Researcher: The target is a DUF6894 domain-containing protein from Alphaproteobacteria.

Target sequence: MGRFYFHLKSAGVVIPDEEGQDLPSLSVAQCEALSSARELLANAIKAGRSELPESFVIADEEGRVLDTIQLATVRPKSLNK

Starting minibinder: SEVDGLEMEVNIVEAGGPPQTLLLYKILLRETRHMLKQLEEMMEEEGSEEIEEEIETAKELIERLKKMIENH

A model of the two together, with the target as the first chain:
């Protein structure tokens, strides 16, 4: 169990996660970030959003970066028509 | 406008039911709060009726997202 922070990086701007979320492990935090990135991207396409975060940064309470998930590498599994 | 895009995404998320993770709602909430701050700064520099309307929309989105988080 640990507290993980999910910062958003967008066009040179960082939108910090000041609250954090208690999760069982880094592996769970990575899965949740990836799942949320996929949903955000899919819904943003439907919504016609032109401005999206470039990446999610997972950090710990000490501010150490544990992982970075680039939205450009997150693709829907299905090839929708 | 950027507010219109966020509004539409919130509409889609709201209609689709709760996501598998709470994180999605929190991401949208932080994005919307960031936009509101930018709009408020624009209003201070040179306000307009359009900026005022966008501010009200952003505030409504924040309240909708808070409710979705509370209900998750």
């Amino acid at each position: 169990m640990g507290r993980f922070y999910f910062h958003l990086k967008s066009a040179g701007v960082v939108i910090p996660d000041e609250e954090g979320q208690d999760l069982p492990s880094l592996s769970v935090a990575q899965c949740e970030a990836l799942s949320s990135a996929r949903e955000l991207l899919a819904n943003a396409i439907k919504a016609g959003r032109s401005e999206l975060p470039e990446s999610f940064v997972i950090a710990d309470e000490e501010g150490r970066v544990l992982d970075t998930i680039q939205l450009a590498t997150v693709r829907p599994k299905s090839l929708n028509k | 406008s950027e507010v219109d895009g966020l509004e539409m995404e919130v509409n889609i998320v709201e209609a689709g039911g709760p996501p598998q993770t709470l994180l999605l709602y929190k991401i949208l909430l932080r994005e919307t709060r960031h936009m509101l701050k930018q709009l408020e700064e624009m209003m201070e520099e040179e306000g307009s009726e359009e900026i005022e309307e966008e501010i009200e929309t952003a505030k409504e989105l924040i309240e909708r997202l808070k409710k979705m988080i509370e209900n998750h």

Modeller: All structures and binding outcomes here are computed predictions rather than measurements.

Researcher: Does R30F with H34F reduce predicted binding to the target?

Modeller: Yes, it reduces it sharply. Binder Arg30 hydrogen-bonds to the backbone of target Phe6; phenylalanine cannot, and lies against target Ile15 and Asp17. Binder Phe34 adds target Val13 to its Ile15 contact, while binder Leu28 loses target Leu40. Neither edit can be blamed separately, and the starting design remains the incumbent.

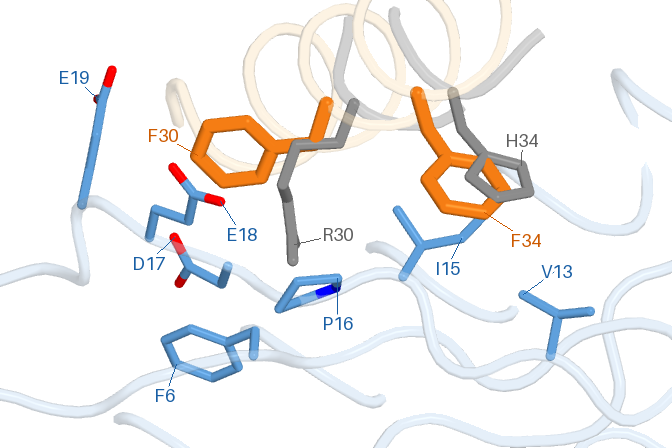
R30F and H34F near target Phe6, Val13, Ile15 and Asp17, with old side chains gray, new ones orange and target residues blue. Throughout, dashed lines are the polar contacts of just the one model drawn; a bond that most other predictions lack is treated as absent in the text.

Researcher: Relative to the incumbent, is the L24R mutant a tighter or a looser binder?

Modeller: Much looser, as modelled. Binder Leu24 rests against target Glu39 and Leu40. Arginine keeps both but brings a positive charge near target Arg49, and the binder's first helix sheds contacts. Repulsion may contribute, as may placing a charge against hydrophobic Leu40.

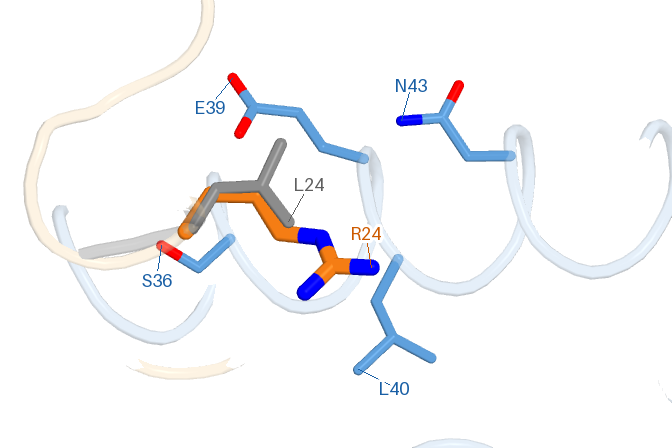
L24R beside target Ser36, Glu39 and Leu40.

Researcher: Is L23Y neutral as far as binding goes?

Modeller: No, it is predicted to be very detrimental. Binder Leu23 nestles among target Phe6, Glu32 and Ser36, whereas tyrosine retains only Phe6. Binder Thr21, Ile27 and Leu28 also lose contacts, suggesting that the ring is too bulky for the second helix to settle.

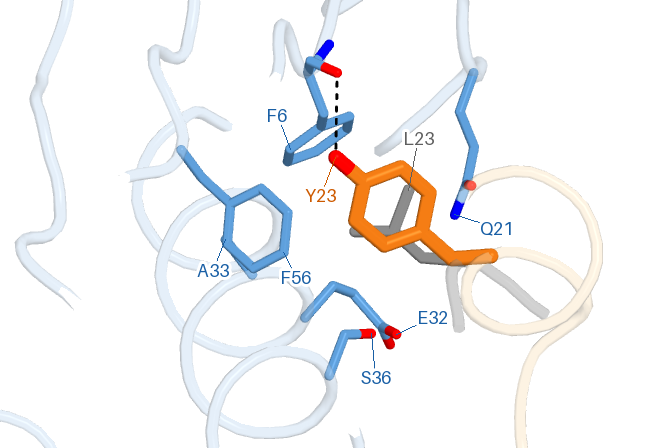
L23Y among target Phe6, Glu32 and Ser36.

Researcher: Does K26R with R30M reduce binding?

Modeller: No, predicted binding increases, and this mutant becomes the incumbent. Binder Lys26 forms a salt bridge with target Glu19. Arginine, with its broader hydrogen-bonding group, instead pairs with target Asp17 and bonds to Gln21 and the Gly20 backbone. Binder Met30 gives up the bond to target Phe6 but gains hydrophobic contact with Leu8 and Ile15. Either edit, or both, could supply the gain.

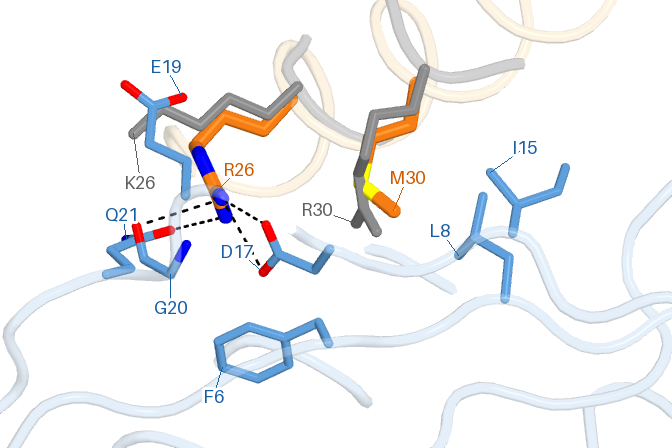
K26R and R30M with target Leu8, Ile15, Asp17, Gly20 and Gln21.

Researcher: Is the I27A mutant tighter or looser than the incumbent?

Modeller: Neither; predicted affinity is about the same, so binder Ile27 stays. Alanine still touches target Phe56 but no longer reaches Leu8. Binder Leu23 and Glu31 pick up those two residues respectively, which may offset this and other nearby losses.

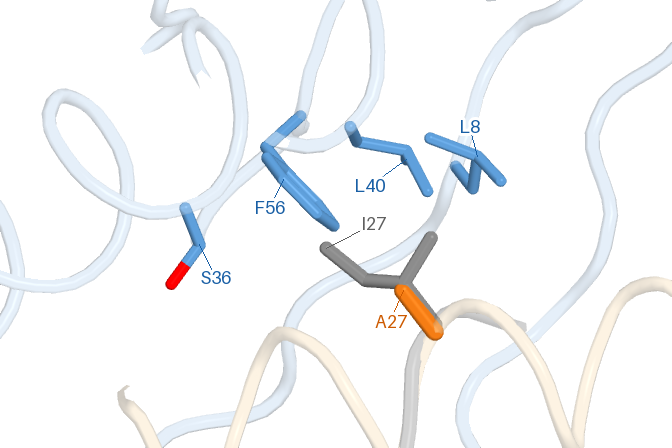
I27A facing target Leu8 and Phe56.

Researcher: Is R26Q with I27L a neutral change?

Modeller: No, the prediction is weaker binding. Binder Gln26 keeps a hydrogen bond to target Gln21 but loses the Asp17 salt bridge and Gly20 backbone bond. Binder Leu27 holds target Leu8 and Phe56 and adds Leu40, while hydrogen bonds to target Ser36 disappear elsewhere. The lost polar contacts are a plausible cause, though the edits are not separated.

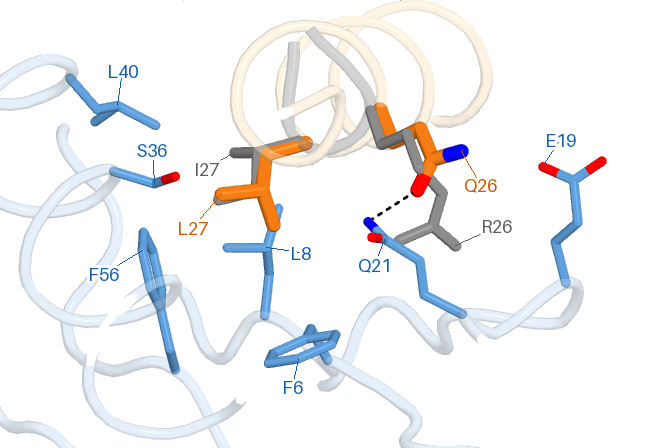
R26Q and I27L near target Leu8, Gln21, Leu40 and Phe56.

Researcher: Does E2K reduce binding?

Modeller: No, computed binding holds, and the incumbent stays. Binder Glu2 lies against the similarly charged target Glu51. Lysine keeps that contact and removes the like-charge pairing, so the repulsion seems to cost little.

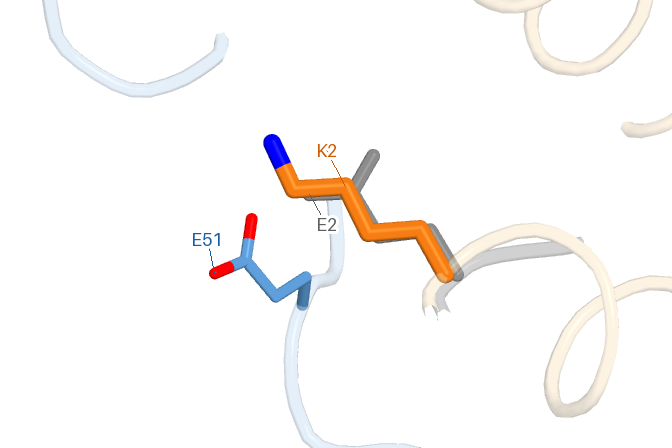
E2K next to target Glu51.

Researcher: Does E9Q with L23P make a tighter or a looser binder?

Modeller: Far looser, by prediction. Binder Gln9 trades the salt bridge with target Arg49 for hydrogen bonds to Arg49 and the Leu40 backbone. Binder Pro23 only grazes the target, giving up leucine's fit among Phe6, Glu32, Ala33 and Ser36. That loss echoes L23Y and is the likelier cause, though E9Q may contribute.

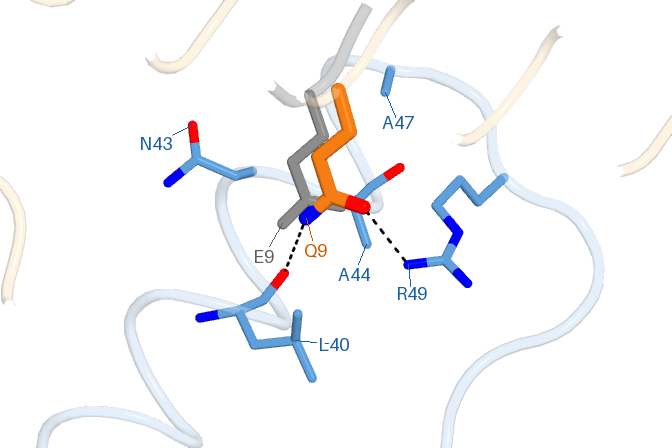
E9Q near target Leu40, Asn43 and Arg49.

Researcher: Is G5R with E9R neutral for binding?

Modeller: Yes, about neutral as modelled, and neither is kept. Binder Arg5 reaches target Ser50, where glycine offers almost no contact, and binder Arg9 hydrogen-bonds to the same serine. These gains may balance the loss of the salt bridges from binder Glu9 and Glu31 to target Arg49.

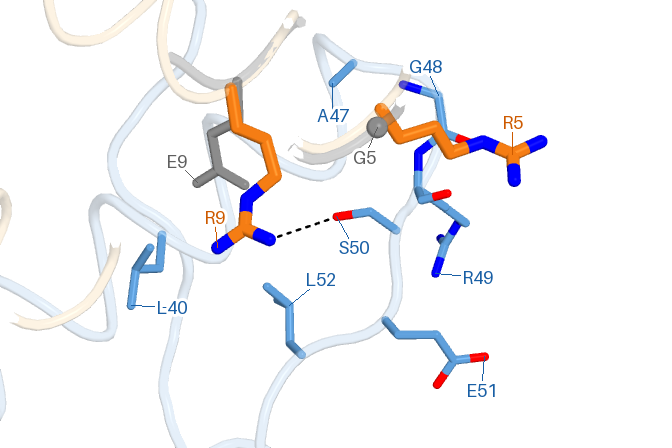
G5R and E9R around target Arg49 and Ser50.

Researcher: Does M8L with E31R reduce binding?

Modeller: No, predicted binding holds, leaving the incumbent in place. Binder Leu8 covers target Ala47 as methionine does. Binder Arg31 replaces the salt bridge to target Arg49 with a like-charge approach, but it keeps Pro53, reaches target Leu8 and bonds to the Glu51 backbone, which may compensate.

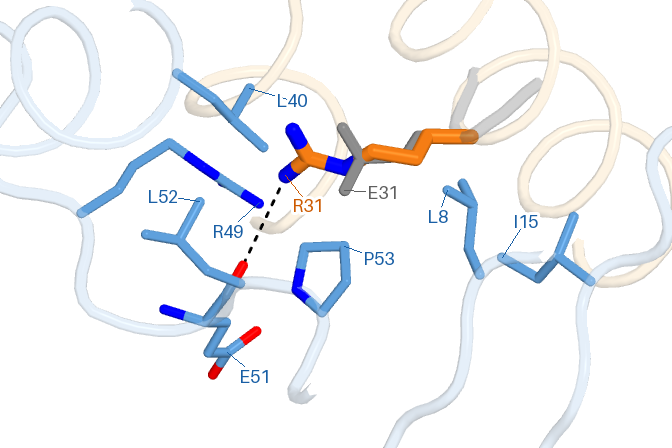
E31R among target Leu8, Arg49, Glu51 and Pro53.

Researcher: Is the mutant with I27L and E31L tighter or looser?

Modeller: Neither; expected affinity roughly matches the incumbent, which stays. Binder Leu27 touches target Leu8 and Phe56 just as isoleucine does. Binder Leu31 forfeits the salt bridge to target Arg49 but meets Leu8, Leu40 and Pro53, apparently a fair exchange of charge pairing for hydrophobic contact.

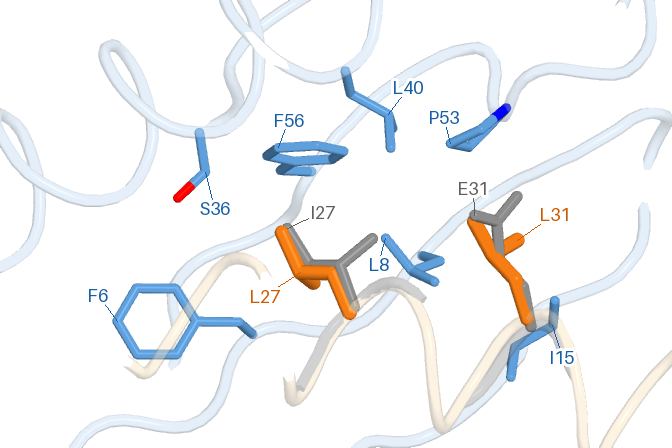
I27L and E31L with target Leu8, Leu40, Pro53 and Phe56.

Researcher: Is E2P a neutral edit?

Modeller: No, it is predicted to be beneficial, and it joins the incumbent. Binder Pro2 still touches target Glu51, without the like charge, while binder Glu9 loses some packing against target Arg49. Since lysine also removes that charge and gains nothing, the contacts do not explain the improvement. Proline's rigid backbone may suit the start of the helix.

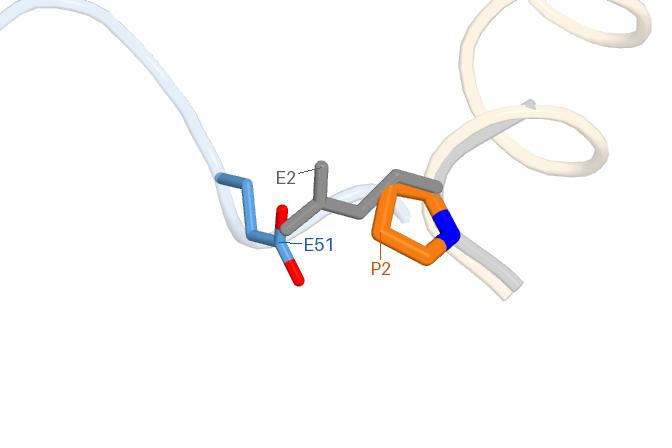
E2P next to target Glu51.

Researcher: Does L6F with E9M reduce binding?

Modeller: Yes, modelled binding falls. Binder Phe6 leans on target Arg49 as leucine does. Binder Met9 spreads over target Leu40, Asn43, Ala44 and Arg49 but cannot form the salt bridge. Binder Pro2, Ile12 and Leu28 lose contacts while Val13 and Thr21 gain some, so the pair may shift how the binder sits.

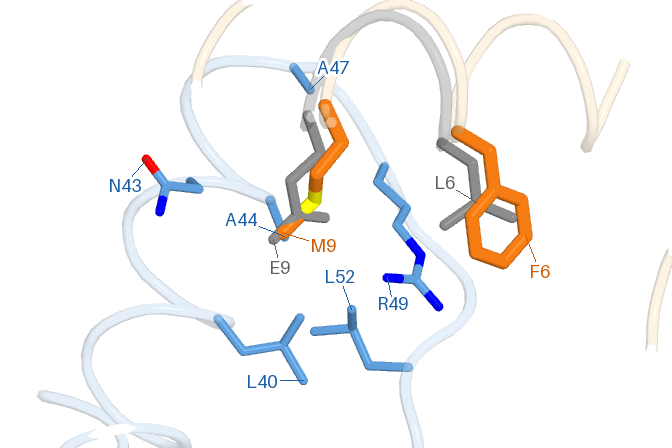
L6F and E9M near target Leu40, Asn43, Ala44 and Arg49.

Researcher: With E9Y and L24F, is binding tighter or looser?

Modeller: Looser, in the prediction. Binder Tyr9 loses the salt bridge to target Arg49, though it packs broadly and bonds to the Leu40 backbone. Binder Phe24 keeps target Glu39 and Leu40 but loses its backbone bond to Ser36. Binder Pro2, Leu6 and Met8 lose contacts, perhaps because the larger rings displace the first helix.

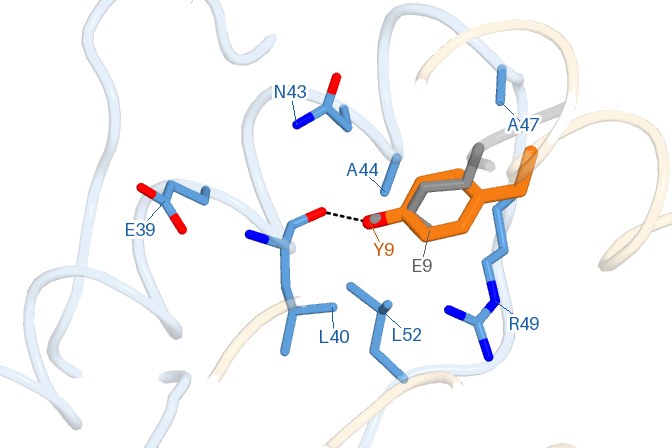
E9Y against target Leu40, Asn43, Ala47 and Arg49.

Researcher: Is L24N with H34Y neutral?

Modeller: No, it is computed to be detrimental. Binder Asn24 loses target Leu40 and the backbone bond to Ser36, while binder Tyr34 keeps target Ile15 and adds Val13. A small polar side chain probably covers the target helix less well than leucine, although the tyrosine may share the blame.

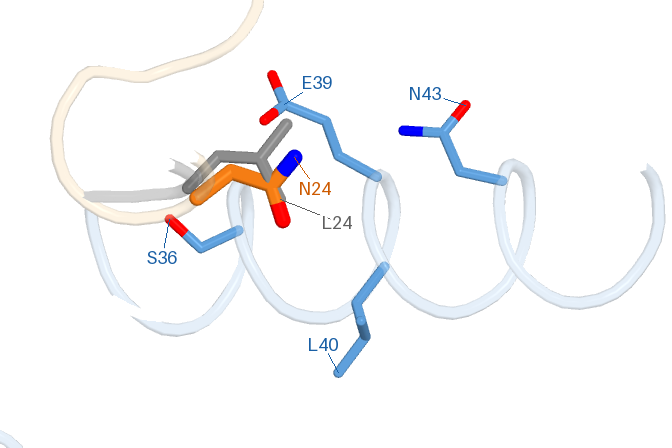
L24N beside target Ser36, Glu39 and Leu40.

Researcher: Does E31F reduce binding?

Modeller: Yes, it lowers predicted binding. Binder Phe31 keeps target Pro53 and adds Leu8, Ile15, Glu51 and Leu52, at the expense of the Arg49 salt bridge. Mutants with leucine or arginine here lose that bridge without harm, so the ring's bulk or shape is a likelier problem.

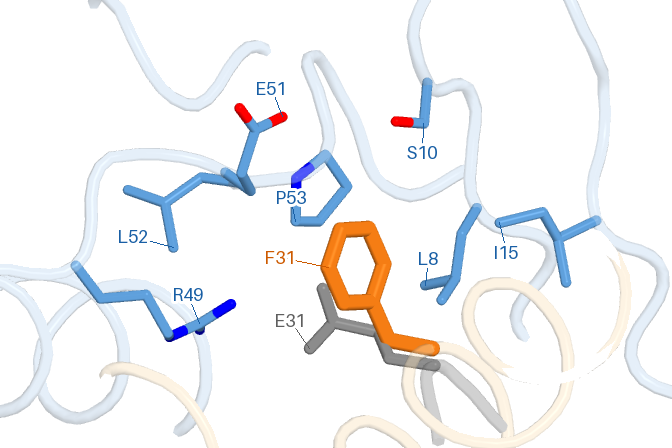
E31F among target Leu8, Ile15, Arg49 and Pro53.

Researcher: Is the mutant with I12L and Q20S tighter or looser?

Modeller: Neither; modelled affinity is about level, and the incumbent stays. Binder Leu12 keeps target Asn43 and Lys46 but loses Ala47. In the binder's loop, Ser20 hydrogen-bonds to target Glu39, which glutamine only brushes. The effects may cancel, or both may be small.

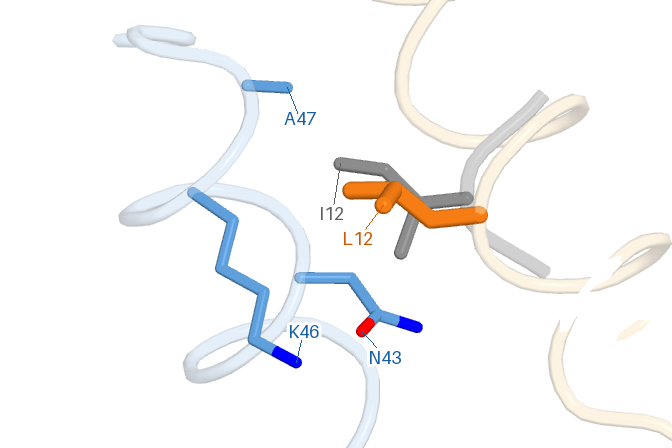
I12L near target Asn43, Lys46 and Ala47.

Researcher: Is R26N neutral as far as binding goes?

Modeller: No, it is predicted to be highly detrimental. Binder Arg26 engages target Asp17, Gly20 and Gln21, whereas asparagine makes no lasting contact with the target. It is uncharged and probably too short to span the gap.

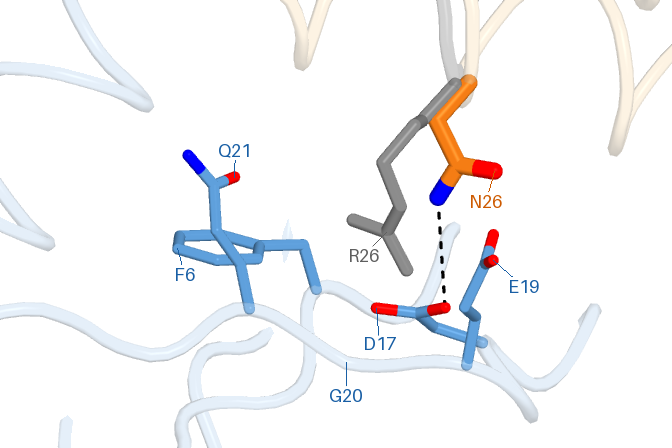
R26N opposite target Asp17, Gly20 and Gln21.

Researcher: Which design is best overall?

Modeller: The incumbent carrying E2P, K26R and R30M. It is predicted to bind far better than the start, with a confidently modelled interface.

Its sequence: SPVDGLEMEVNIVEAGGPPQTLLLYRILLMETRHMLKQLEEMMEEEGSEEIEEEIETAKELIERLKKMIENH

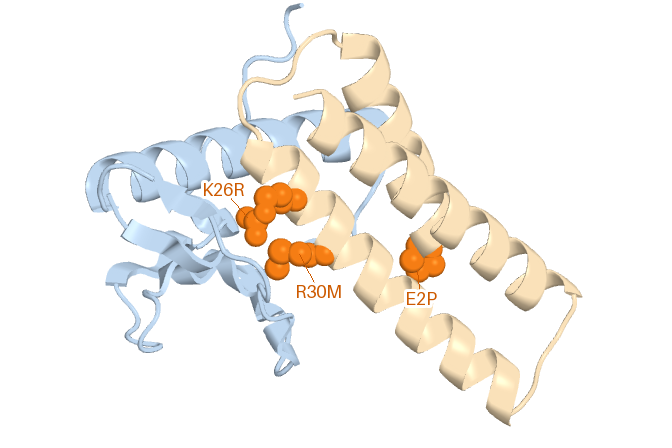
The final complex, with the target pale blue, the binder pale orange and the side chains changed by E2P, K26R and R30M as orange spheres.

Researcher: What does this target want from a binder?

Modeller: The predictions favor an interface carried by the binder's second helix. They prefer leucine at 23, against target Phe6 and Ser36, and at 24, against target Glu39 and Leu40. At binder position 26 they favor arginine, which reaches target Asp17, Gly20 and Gln21, together with methionine at 30 over target Leu8 and Ile15. In the first helix, proline at 2 helps.

Binder position 27 accepts alanine as well as isoleucine, and 31 tolerates leucine or arginine in paired edits. The salt bridges to target Arg49 appear replaceable.

The predictions argue against tyrosine at binder position 23, arginine at 24, a shorter neutral side chain at 26 and phenylalanine at 31. Proline at 23, asparagine at 24, glutamine or methionine at 9, and phenylalanine or tyrosine elsewhere occur only in losing pairs, so their individual costs are uncertain. Every mutant that introduces phenylalanine or tyrosine fares worse, even where contacts multiply, suggesting that fit matters more here than bulk.